# Reshaping an antibody interface against a BrnT family toxin

The starting design is an antibody Fv modelled against a BrnT family toxin from unclassified Candidatus Omnitrophota, where it sits over a hydrophobic patch bordered by charged residues. All structures and shifts in binding described here are computed, and none has been checked by experiment.

Target: MNIHAFDWDEKNENHIAEHGVAIFEVEEAILFSRPFYERSREGRYVAYCVTEEGRYLFIVFVIKGSGRIRVISARDMTEKEKHYYKKRKGMK

Starting design: VH: EVQLVQSGAEVKKPGESLKISCKGSGYTSDISYDGWVRQMPGKGLEWMGYIYQRYSRTRYSEKFKVQVTISADKSISTAYLQWSSLKASDTAMYYCARSTKYGDGAAIPDVWGQGTLVTVSS VL: DIVMTQTPLSLSVTPGQPASISCRSSQSSFDPDYPIIRHWYLQKPGQSPQLLIYETSNRFSGVPDRFSGSGSGTDFTLKISRVEAEDVGVYYCMQRFRYQYTFGQGTKVEIK

Predicted complex (target, then binder):
Amino acid sequence: MNIHAFDWDEKNENHIAEHGVAIFEVEEAILFSRPFYERSREGRYVAYCVTEEGRYLFIVFVIKGSGRIRVISARDMTEKEKHYYKKRKGMK
Amino acid sequence: EVQLVQSGAEVKKPGESLKISCKGSGYTSDISYDGWVRQMPGKGLEWMGYIYQRYSRTRYSEKFKVQVTISADKSISTAYLQWSSLKASDTAMYYCARSTKYGDGAAIPDVWGQGTLVTVSS
Amino acid sequence: DIVMTQTPLSLSVTPGQPASISCRSSQSSFDPDYPIIRHWYLQKPGQSPQLLIYETSNRFSGVPDRFSGSGSGTDFTLKISRVEAEDVGVYYCMQRFRYQYTFGQGTKVEIK
């Protein structure tokens, strides 16, 4: 997944802010970590990411083409999701 | 084509202030992670820190944390490296480098400026 | 503090012969939540550094296939299968762990 750009507007910025997630947290996690990606329904994708400060994010997005994505939602991982992520990354 | 163009060579005296710049062009996104690297005469590369211009978020190498200030003006796609009081030991070549994400990997410093030679002598 | 140790520090090679450069990280344990990322750079005489190999073994765009990278754990290696005159310069390994980047001390490659 080669991501270079993010489509942000007031709608999706406000939506992630409802979970206490800032735009820079999403961007830094995707750009500086090695996310685990999964395909979701309706052409959506999920990224499991860790921020530089140690925050575990669950990010839902759609691909807009040419390395551009639109984030639909972003929130903290649940404990089950953290366990799944670490297992898939080969971490225990 | 992504390019980083740095400000010109500087000759300064100990105690003087200095701010050097790194201007980016030719990229297709507003995402800009710009790092600074020092190379002392005849020595290797040393990472100093980086800035995410969009939010002015900085990270410093512990060695340089109190020695320099990294800043940016995103409206002109320019990052800065600044000293409040230069020392002779600051004589070095200074490079900026921009990071790009490839595949599922993390962003990598892949585009480098031409360097700015800073000479500090009595 | 993390130290990256390159071996050898200098290498004089007959054109067409192979070269091998090793890099060892002083970081013996890993944080399972943060990947350790390793790259190789070349600084040709009078030039800025350029990326050669990213994430241990991936050649960067435009890098000839005579360059290869490998490694695991604390040890990783850059190999040049047949050194050419244009390959002269100083080679640096670099490790990223979280927001910290550490270069090796460099390996100067010269032609005999």
């Amino acid at each position: 997944m080669n991501i270079h750009a993010f489509d942000w507007d007031e709608k999706n910025e406000n939506h992630i802010a409802e979970h206490g997630v800032a735009i820079f947290e999403v961007e830094e996690a995707i750009l500086f970590s090695r996310p685990f990606y999964e395909r979701s329904r309706e052409g959506r994708y999920v990224a499991y990411c860790v921020t530089e400060e140690g925050r575990y994010l669950f990010i839902v997005f759609v691909i807009k083409g040419s390395g551009r994505i639109r984030v639909i939602s972003a929130r903290d991982m649940t404990e089950k999701e953290k366990h799944y992520y670490k297992k898939r990354k080969g971490m225990k | 084509e992504v390019q980083l163009v740095q400000s010109g060579a500087e000759v300064k005296k100990p105690g003087e202030s200095l701010k050097i710049s790194c201007k980016g062009s030719g990229y297709t996104s507003d995402i800009s992670y710009d790092g600074w690297v020092r190379q002392m005469p005849g020595k290797g590369l040393e990472w100093m820190g980086y800035i995410y211009q969009r939010y002015s978020r900085t990270r410093y190498s512990e060695k340089f944390k109190v020695q320099v200030t990294i800043s940016a003006d995103k409206s002109i796609s320019t990052a800065y490296l600044q000293w409040s009081s230069l020392k002779a030991s600051d004589t070095a070549m200074y490079y900026c480098a921009r990071s790009t994400k490839y595949g599922d990997g993390a962003a990598i410093p892949d585009v480098w400026g031409q360097g700015t030679l800073v000479t500090v002598s009595s | 503090d993390i130290v990256m140790t390159q071996t050898p520090l200098s290498l004089s090679v007959t054109p067409g012969q192979p070269a091998s450069i090793s890099c060892r990280s002083s970081q013996s344990s890993f944080d399972p939540d943060y990947p350790i990322i390793r790259h190789w750079y070349l600084q040709k005489p009078g030039q800025s550094p350029q990326l050669l190999i990213y994430e241990t073994s991936n050649r960067f765009s435009g890098v000839p296939d005579r360059f290869s990278g490998s490694g695991s754990g604390t040890d990783f290696t850059l190999k040049i299968s047949r050194v050419e005159a244009e390959d002269v310069g100083v080679y640096y390994c670099m490790q990223r762990f979280r927001y910290q980047y550490t270069f090796g001390q460099g390996t100067k490659v010269e032609i005999k």

Numbering is sequential along each chain. Heavy-chain I31, Y33 and A107 cover the patch formed by target L31 and F32. Heavy-chain R54, R57 and R59 pair with target E27, E28 and E53, respectively, while light-chain R96 and R98 meet target E52. Light-chain D33 and E55 face the basic target residues K86 and R34.

## Design 1: light-chain P32V/E55Y

With P32V/E55Y, the design ranks about the same, so the start remains the current lead. V32 only grazes target M91, where proline rested, and Y55 gives up the salt bridge to target R34. That bridge seems dispensable here, unless contacts gained elsewhere compensate.

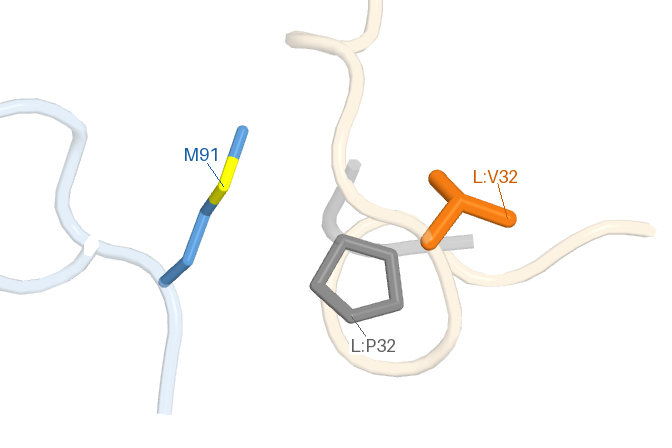
Light-chain P32V beside target M91, with the old side chain gray, the new one orange and target residues blue. Only one of the repeated predictions is pictured each time, with dashes for its possible hydrogen bonds; the description keeps to bonds found in a majority of the models.

## Design 2: heavy-chain A107L, light-chain R98N

A107L/R98N is predicted to bind far worse and is dropped. Alanine lay against target L31 and F32, and arginine hydrogen-bonded to the target E52 backbone. Leucine may crowd the patch, or asparagine may fall short, but the model finds no reliable placement to show which.

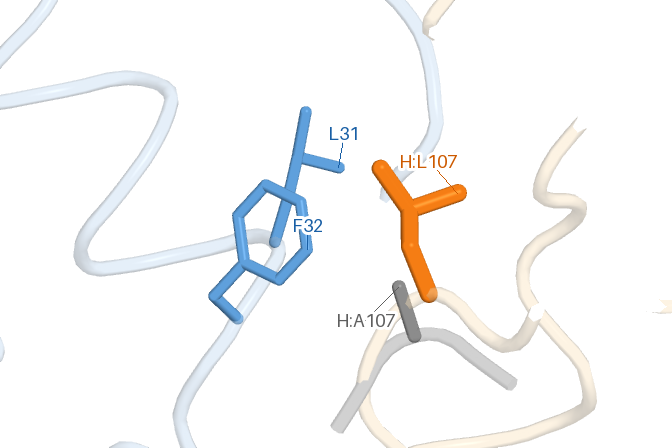
Heavy-chain A107L with target L31 and F32.

## Design 3: heavy-chain A106P, light-chain P35D

The modelled interface improves with A106P/P35D, making this the current lead. P106 keeps alanine's contact with target F32 and adds S33, perhaps also stiffening its loop. D35 replaces packing against target R34 with salt bridges to R34 and K89. Either change could be responsible.

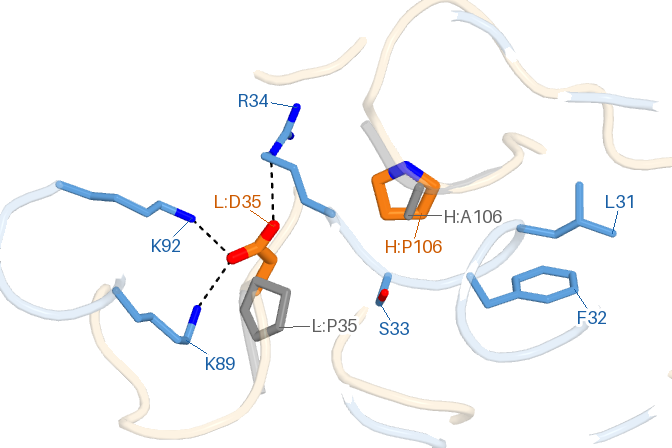
Heavy-chain A106P and light-chain P35D with target F32, S33, R34 and K89.

## Design 4: heavy-chain Y33F, light-chain F30L/P32S

Y33F/F30L/P32S leaves predicted binding about level and is not kept. F33 covers target L31 and F32 as tyrosine did, suggesting the hydroxyl is unnecessary. The light-chain changes shed peripheral contacts around target K89 and G90.

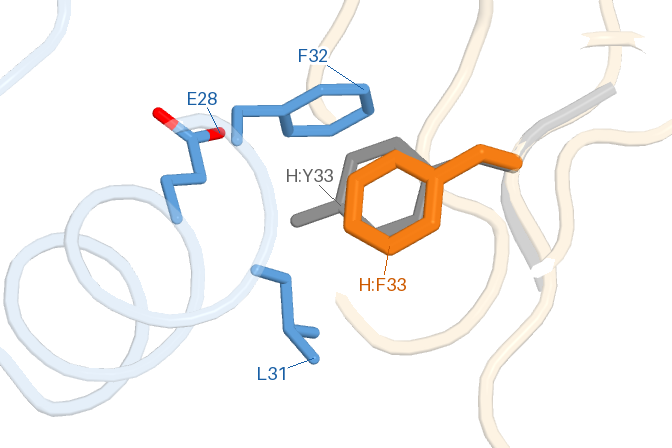
Heavy-chain Y33F with target E28, L31 and F32.

## Design 5: light-chain F30A/Y34K/D35Y

The ranking hardly moves with F30A/Y34K/D35Y, and the current lead stays. A30 leaves target G90, while K34 loses tyrosine's hydrogen bonds and its contact with target V50. Y35 trades salt bridges for packing against target S33 and R34, so the new ring may offset the lost one.

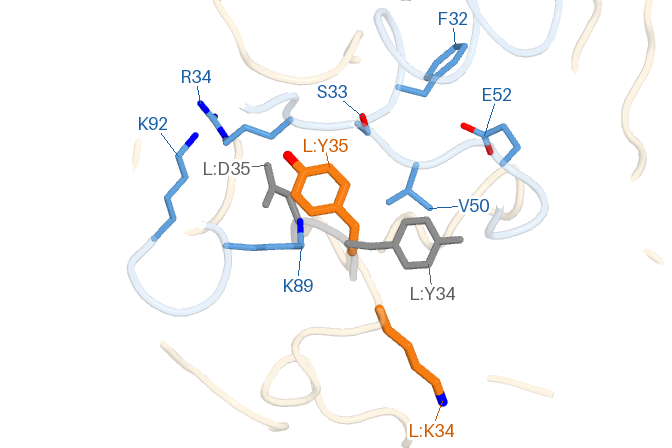
Light-chain Y34K/D35Y with target S33, R34, V50 and K89.

## Design 6: light-chain F30V/R98H

F30V/R98H ranks worse and is set aside. H98 still bonds to the target E52 backbone but lacks arginine's packing there. V30 loses target G90, though that loss was tolerated in designs 4 and 5, making R98H the likelier cause.

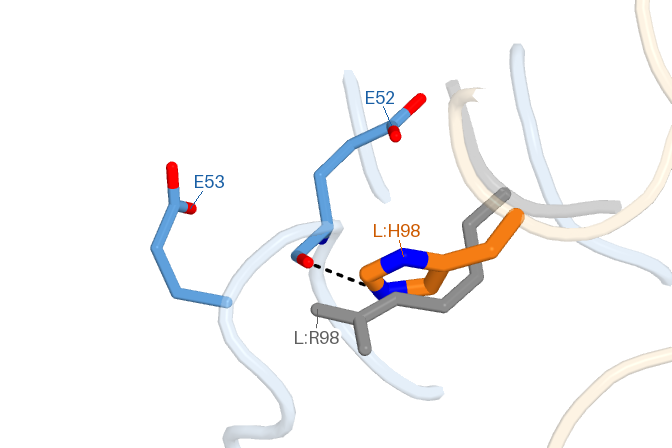
Light-chain R98H with target E52 and E53.

## Design 7: heavy-chain R54Y, light-chain F30Y

R54Y/F30Y is predicted to impair binding and is discarded. Neutral Y54 loses the salt bridge to target E27, and neighbouring heavy-chain Y55 lets go of that glutamate too. Y30 loses target G90, which probably matters less.

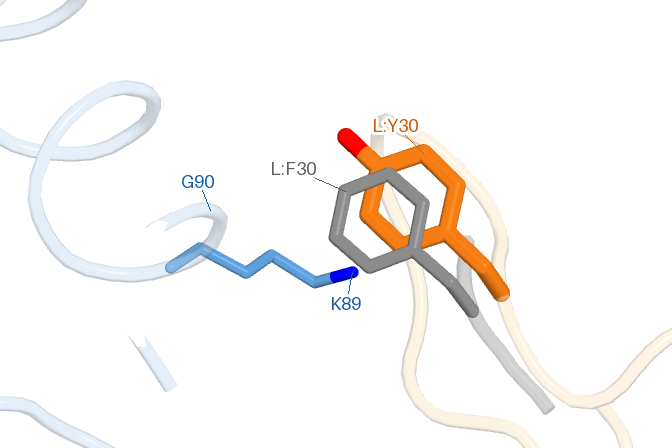
Light-chain F30Y with target K89 and G90.

## Design 8: heavy-chain D30T/Y33F

By the model, D30T/Y33F is more likely to bind, and it becomes the current lead. T30 brushes target H4, whereas aspartate had no stable partner. F33 retains target F32 but not L31, and heavy-chain R59 gains a salt bridge to target E52. Y33F also appeared in the neutral design 4, so removing negative charge at position 30 may be what helps, though neither design isolates it.

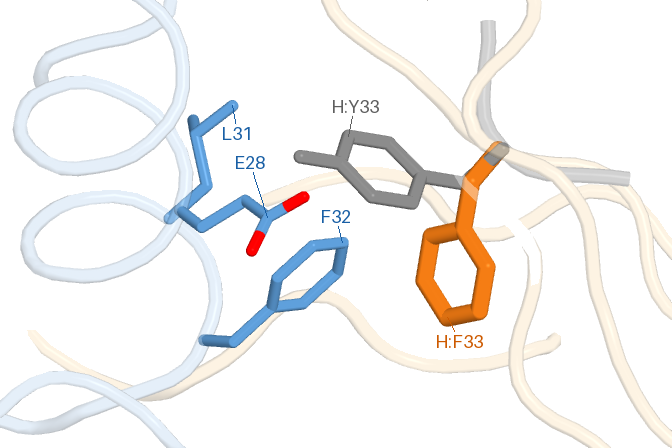
Heavy-chain Y33F beside target E28, L31 and F32.

## Design 9: heavy-chain F33W, light-chain I37L

With F33W/I37L the modelled interface deteriorates, so the current lead stands. W33 reaches target L31 as well as F32, and L37 skims target R34 as isoleucine did. Heavy-chain R59 loses its bridge to target E52, hinting that the larger ring disturbs its surroundings.

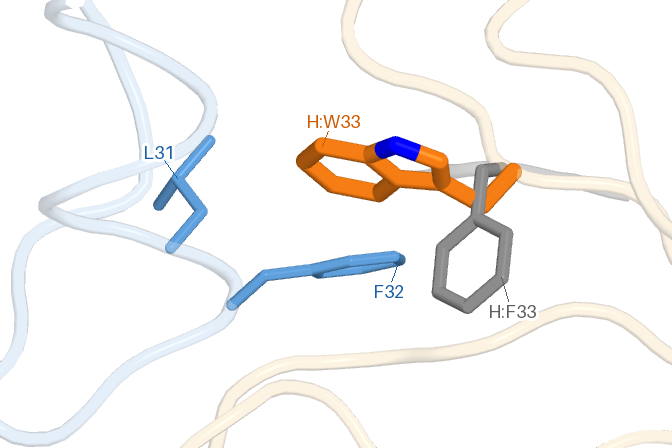
Heavy-chain F33W with target L31 and F32.

## Design 10: heavy-chain G105A, light-chain D35P/Y99G

G105A/D35P/Y99G is predicted to bind better and is carried forward. The restored P35 rests against target S33 and R34, giving up aspartate's salt bridges. G99 swaps tyrosine's packing against target E52 for a hydrogen bond from its backbone, which glycine may let approach more closely. A105 loses glycine's faint contacts. Credit cannot be divided, but charge at light-chain position 35 appears unnecessary.

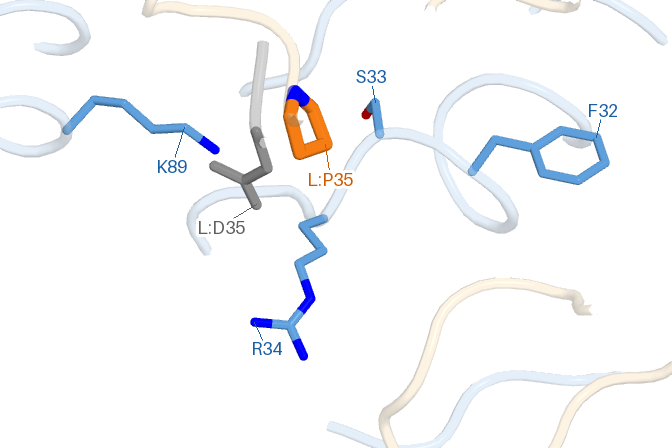
Light-chain D35P with target F32, S33, R34 and K89.

## Design 11: heavy-chain R57V, light-chain D33N/Y34G

R57V/D33N/Y34G ranks far worse and is dropped. V57 keeps target F24 but cannot form arginine's salt bridge to E53. N33 moves from target Y56 toward S33 and V50, which G34 vacates while also losing tyrosine's hydrogen bond to target E52. Removing charges and an aromatic ring together probably compounds the cost.

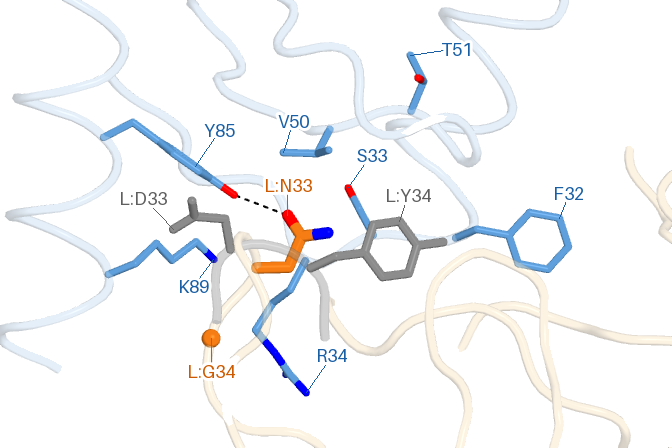
Light-chain D33N/Y34G with target S33, V50 and Y85.

## Design 12: heavy-chain R54D/A105G

The model makes R54D/A105G far less likely to bind, and it is not kept. Arginine was only just reaching target E27, but aspartate puts a negative charge beside it, so repulsion is the likely problem. G105 regains glancing contacts with target L31, S33 and R34.

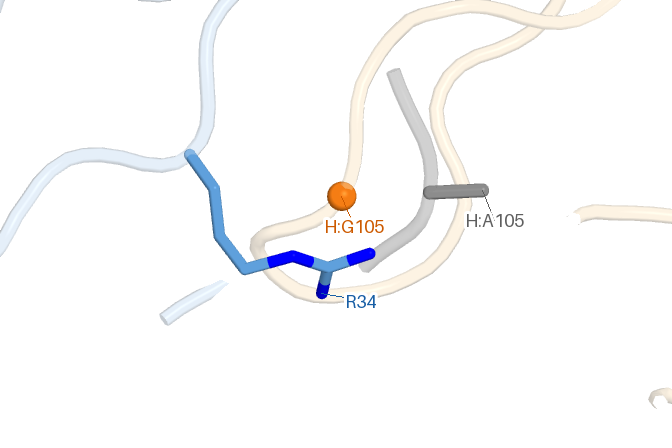
Heavy-chain A105G with target R34.

## Design 13: heavy-chain S32I/R59K/A105G

S32I/R59K/A105G is predicted to improve binding and becomes the current lead. K59 keeps arginine's contacts with target E52 and E53, while the salt bridge to target E28 passes to heavy-chain R57, possibly a better arrangement of charges. Position 32 has no lasting target contact before or after, so contacts cannot explain its role. G105 grazes target L31, and its presence here points to R54D as the trouble in design 12.

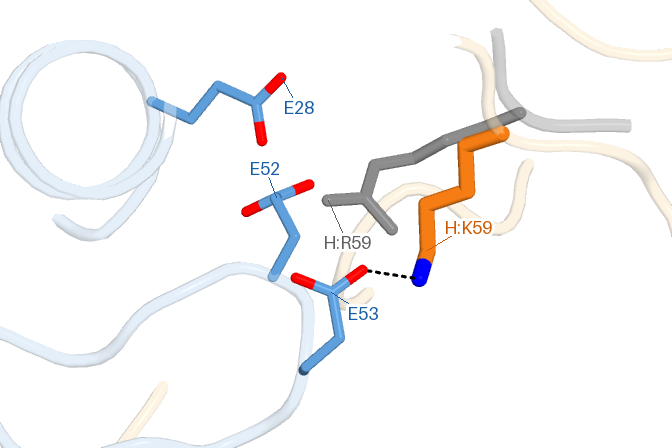
Heavy-chain R59K with target E28, E52 and E53.

## Design 14: light-chain E55Q/R98W/G99N

The modelled interface deteriorates sharply with E55Q/R98W/G99N, which is discarded. W98 lies against target V50 and G54, abandoning arginine's hydrogen bonds to the E52 and E53 backbone. N99 loses the backbone bond to target E52, and Q55 the bridge to target R34. Since design 1 tolerated losing that bridge, the weakened hold on the acidic loop is the likelier cause.

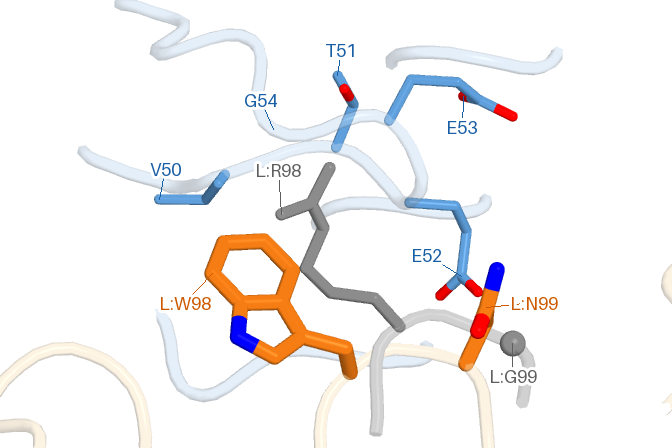
Light-chain R98W/G99N with target V50, E52, E53 and G54.

## Design 15: light-chain Y34H/P35W

Y34H/P35W is predicted to bind much worse, leaving the current lead in place. H34 loses tyrosine's packing against target F32, S33 and V50 and its hydrogen bond to E52. W35 keeps target R34 but trades S33 for K89, and light-chain D33 loses contacts with target Y85 and K86. Tryptophan's bulk may displace the loop.

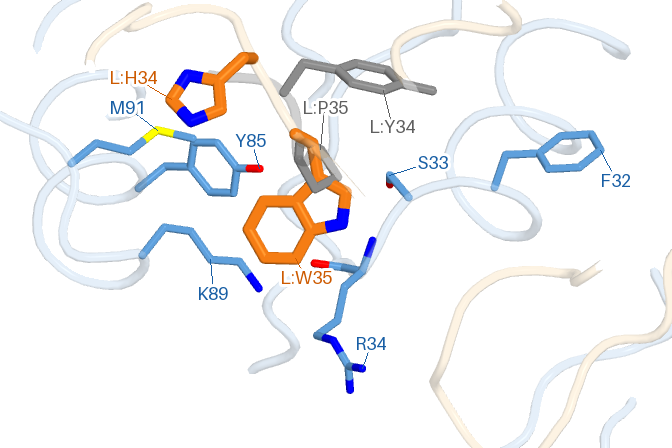
Light-chain Y34H/P35W with target S33, R34, Y85 and K89, the old binder overlaid on the new pose.

## Design 16: heavy-chain R57V, light-chain Y34G

R57V/Y34G ranks worse and is set aside. V57 retains target F24 but forfeits the bridges to E28 and E53, and G34 keeps only a trace of tyrosine's contact with target V50. The drop is smaller than in design 11, suggesting light-chain D33N added harm there, although the parent designs differ.

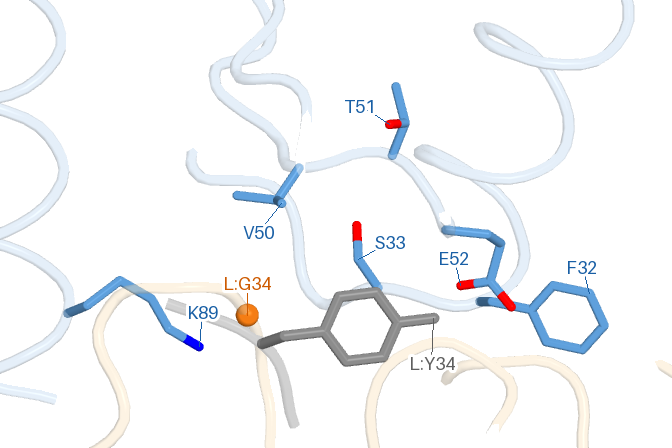
Light-chain Y34G with target F32, S33, V50 and E52.

## Design 17: heavy-chain Y50S, light-chain P35L

With Y50S/P35L the design is less likely to bind, by the model, and is not kept. S50 loses tyrosine's slight contacts with target E28 and E52. L35 leaves target S33 and R34 for V50, and light-chain D33 slips off target Y85, so leucine may reshape this loop.

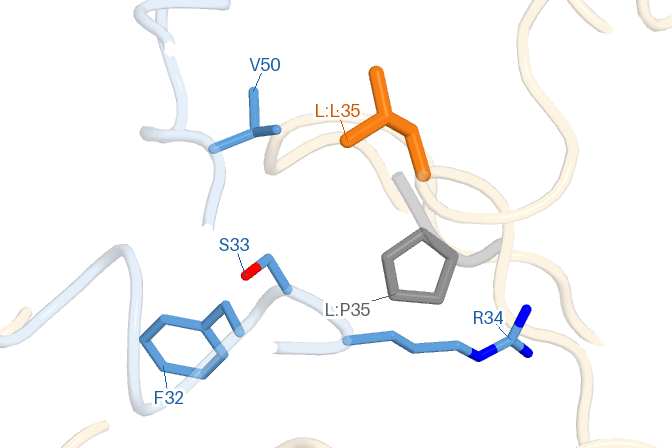
Light-chain P35L with target F32, S33, R34 and V50.

## The resulting design

Design 13 is the best overall and ranks far better than the start, with a confidently predicted interface. It carries heavy-chain D30T/S32I/Y33F/R59K/A106P and light-chain Y99G. Heavy-chain G105 and light-chain P35 are back as they began.

Final design: VH: EVQLVQSGAEVKKPGESLKISCKGSGYTSTIIFDGWVRQMPGKGLEWMGYIYQRYSRTKYSEKFKVQVTISADKSISTAYLQWSSLKASDTAMYYCARSTKYGDGPAIPDVWGQGTLVTVSS VL: DIVMTQTPLSLSVTPGQPASISCRSSQSSFDPDYPIIRHWYLQKPGQSPQLLIYETSNRFSGVPDRFSGSGSGTDFTLKISRVEAEDVGVYYCMQRFRGQYTFGQGTKVEIK

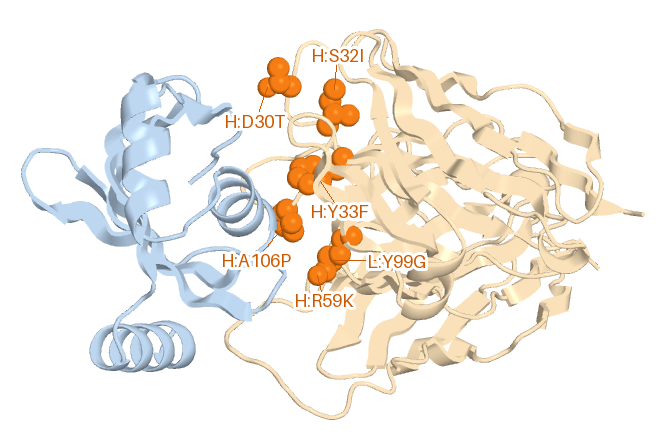
The final complex, with the target pale blue, the binder pale orange and side chains that differ from the start as orange spheres.

## What this target wants

Because changes came in groups, preferences at single positions are inferences. Over target L31 and F32, the predictions favor hydrophobic side chains that fit without excess bulk: heavy-chain I31, F33, P106 and A107.

Around target E27, E28, E52 and E53, they favor long, positive side chains at heavy-chain 54, 57 and 59 and light-chain 96 and 98. Hydrogen bonds from heavy-chain Y52 and Y55 and the light-chain G99 backbone support these.

In the final pose, they also favor acidic light-chain D33 by target Y56 and K86, aromatic light-chain Y34 against target V50, and compact light-chain P35 against target S33 and R34.

The predictions argue against placing an acid beside target E27, replacing light-chain R98, stripping light-chain 34 to glycine, or adding bulk as in heavy-chain F33W and A107L or light-chain P35W.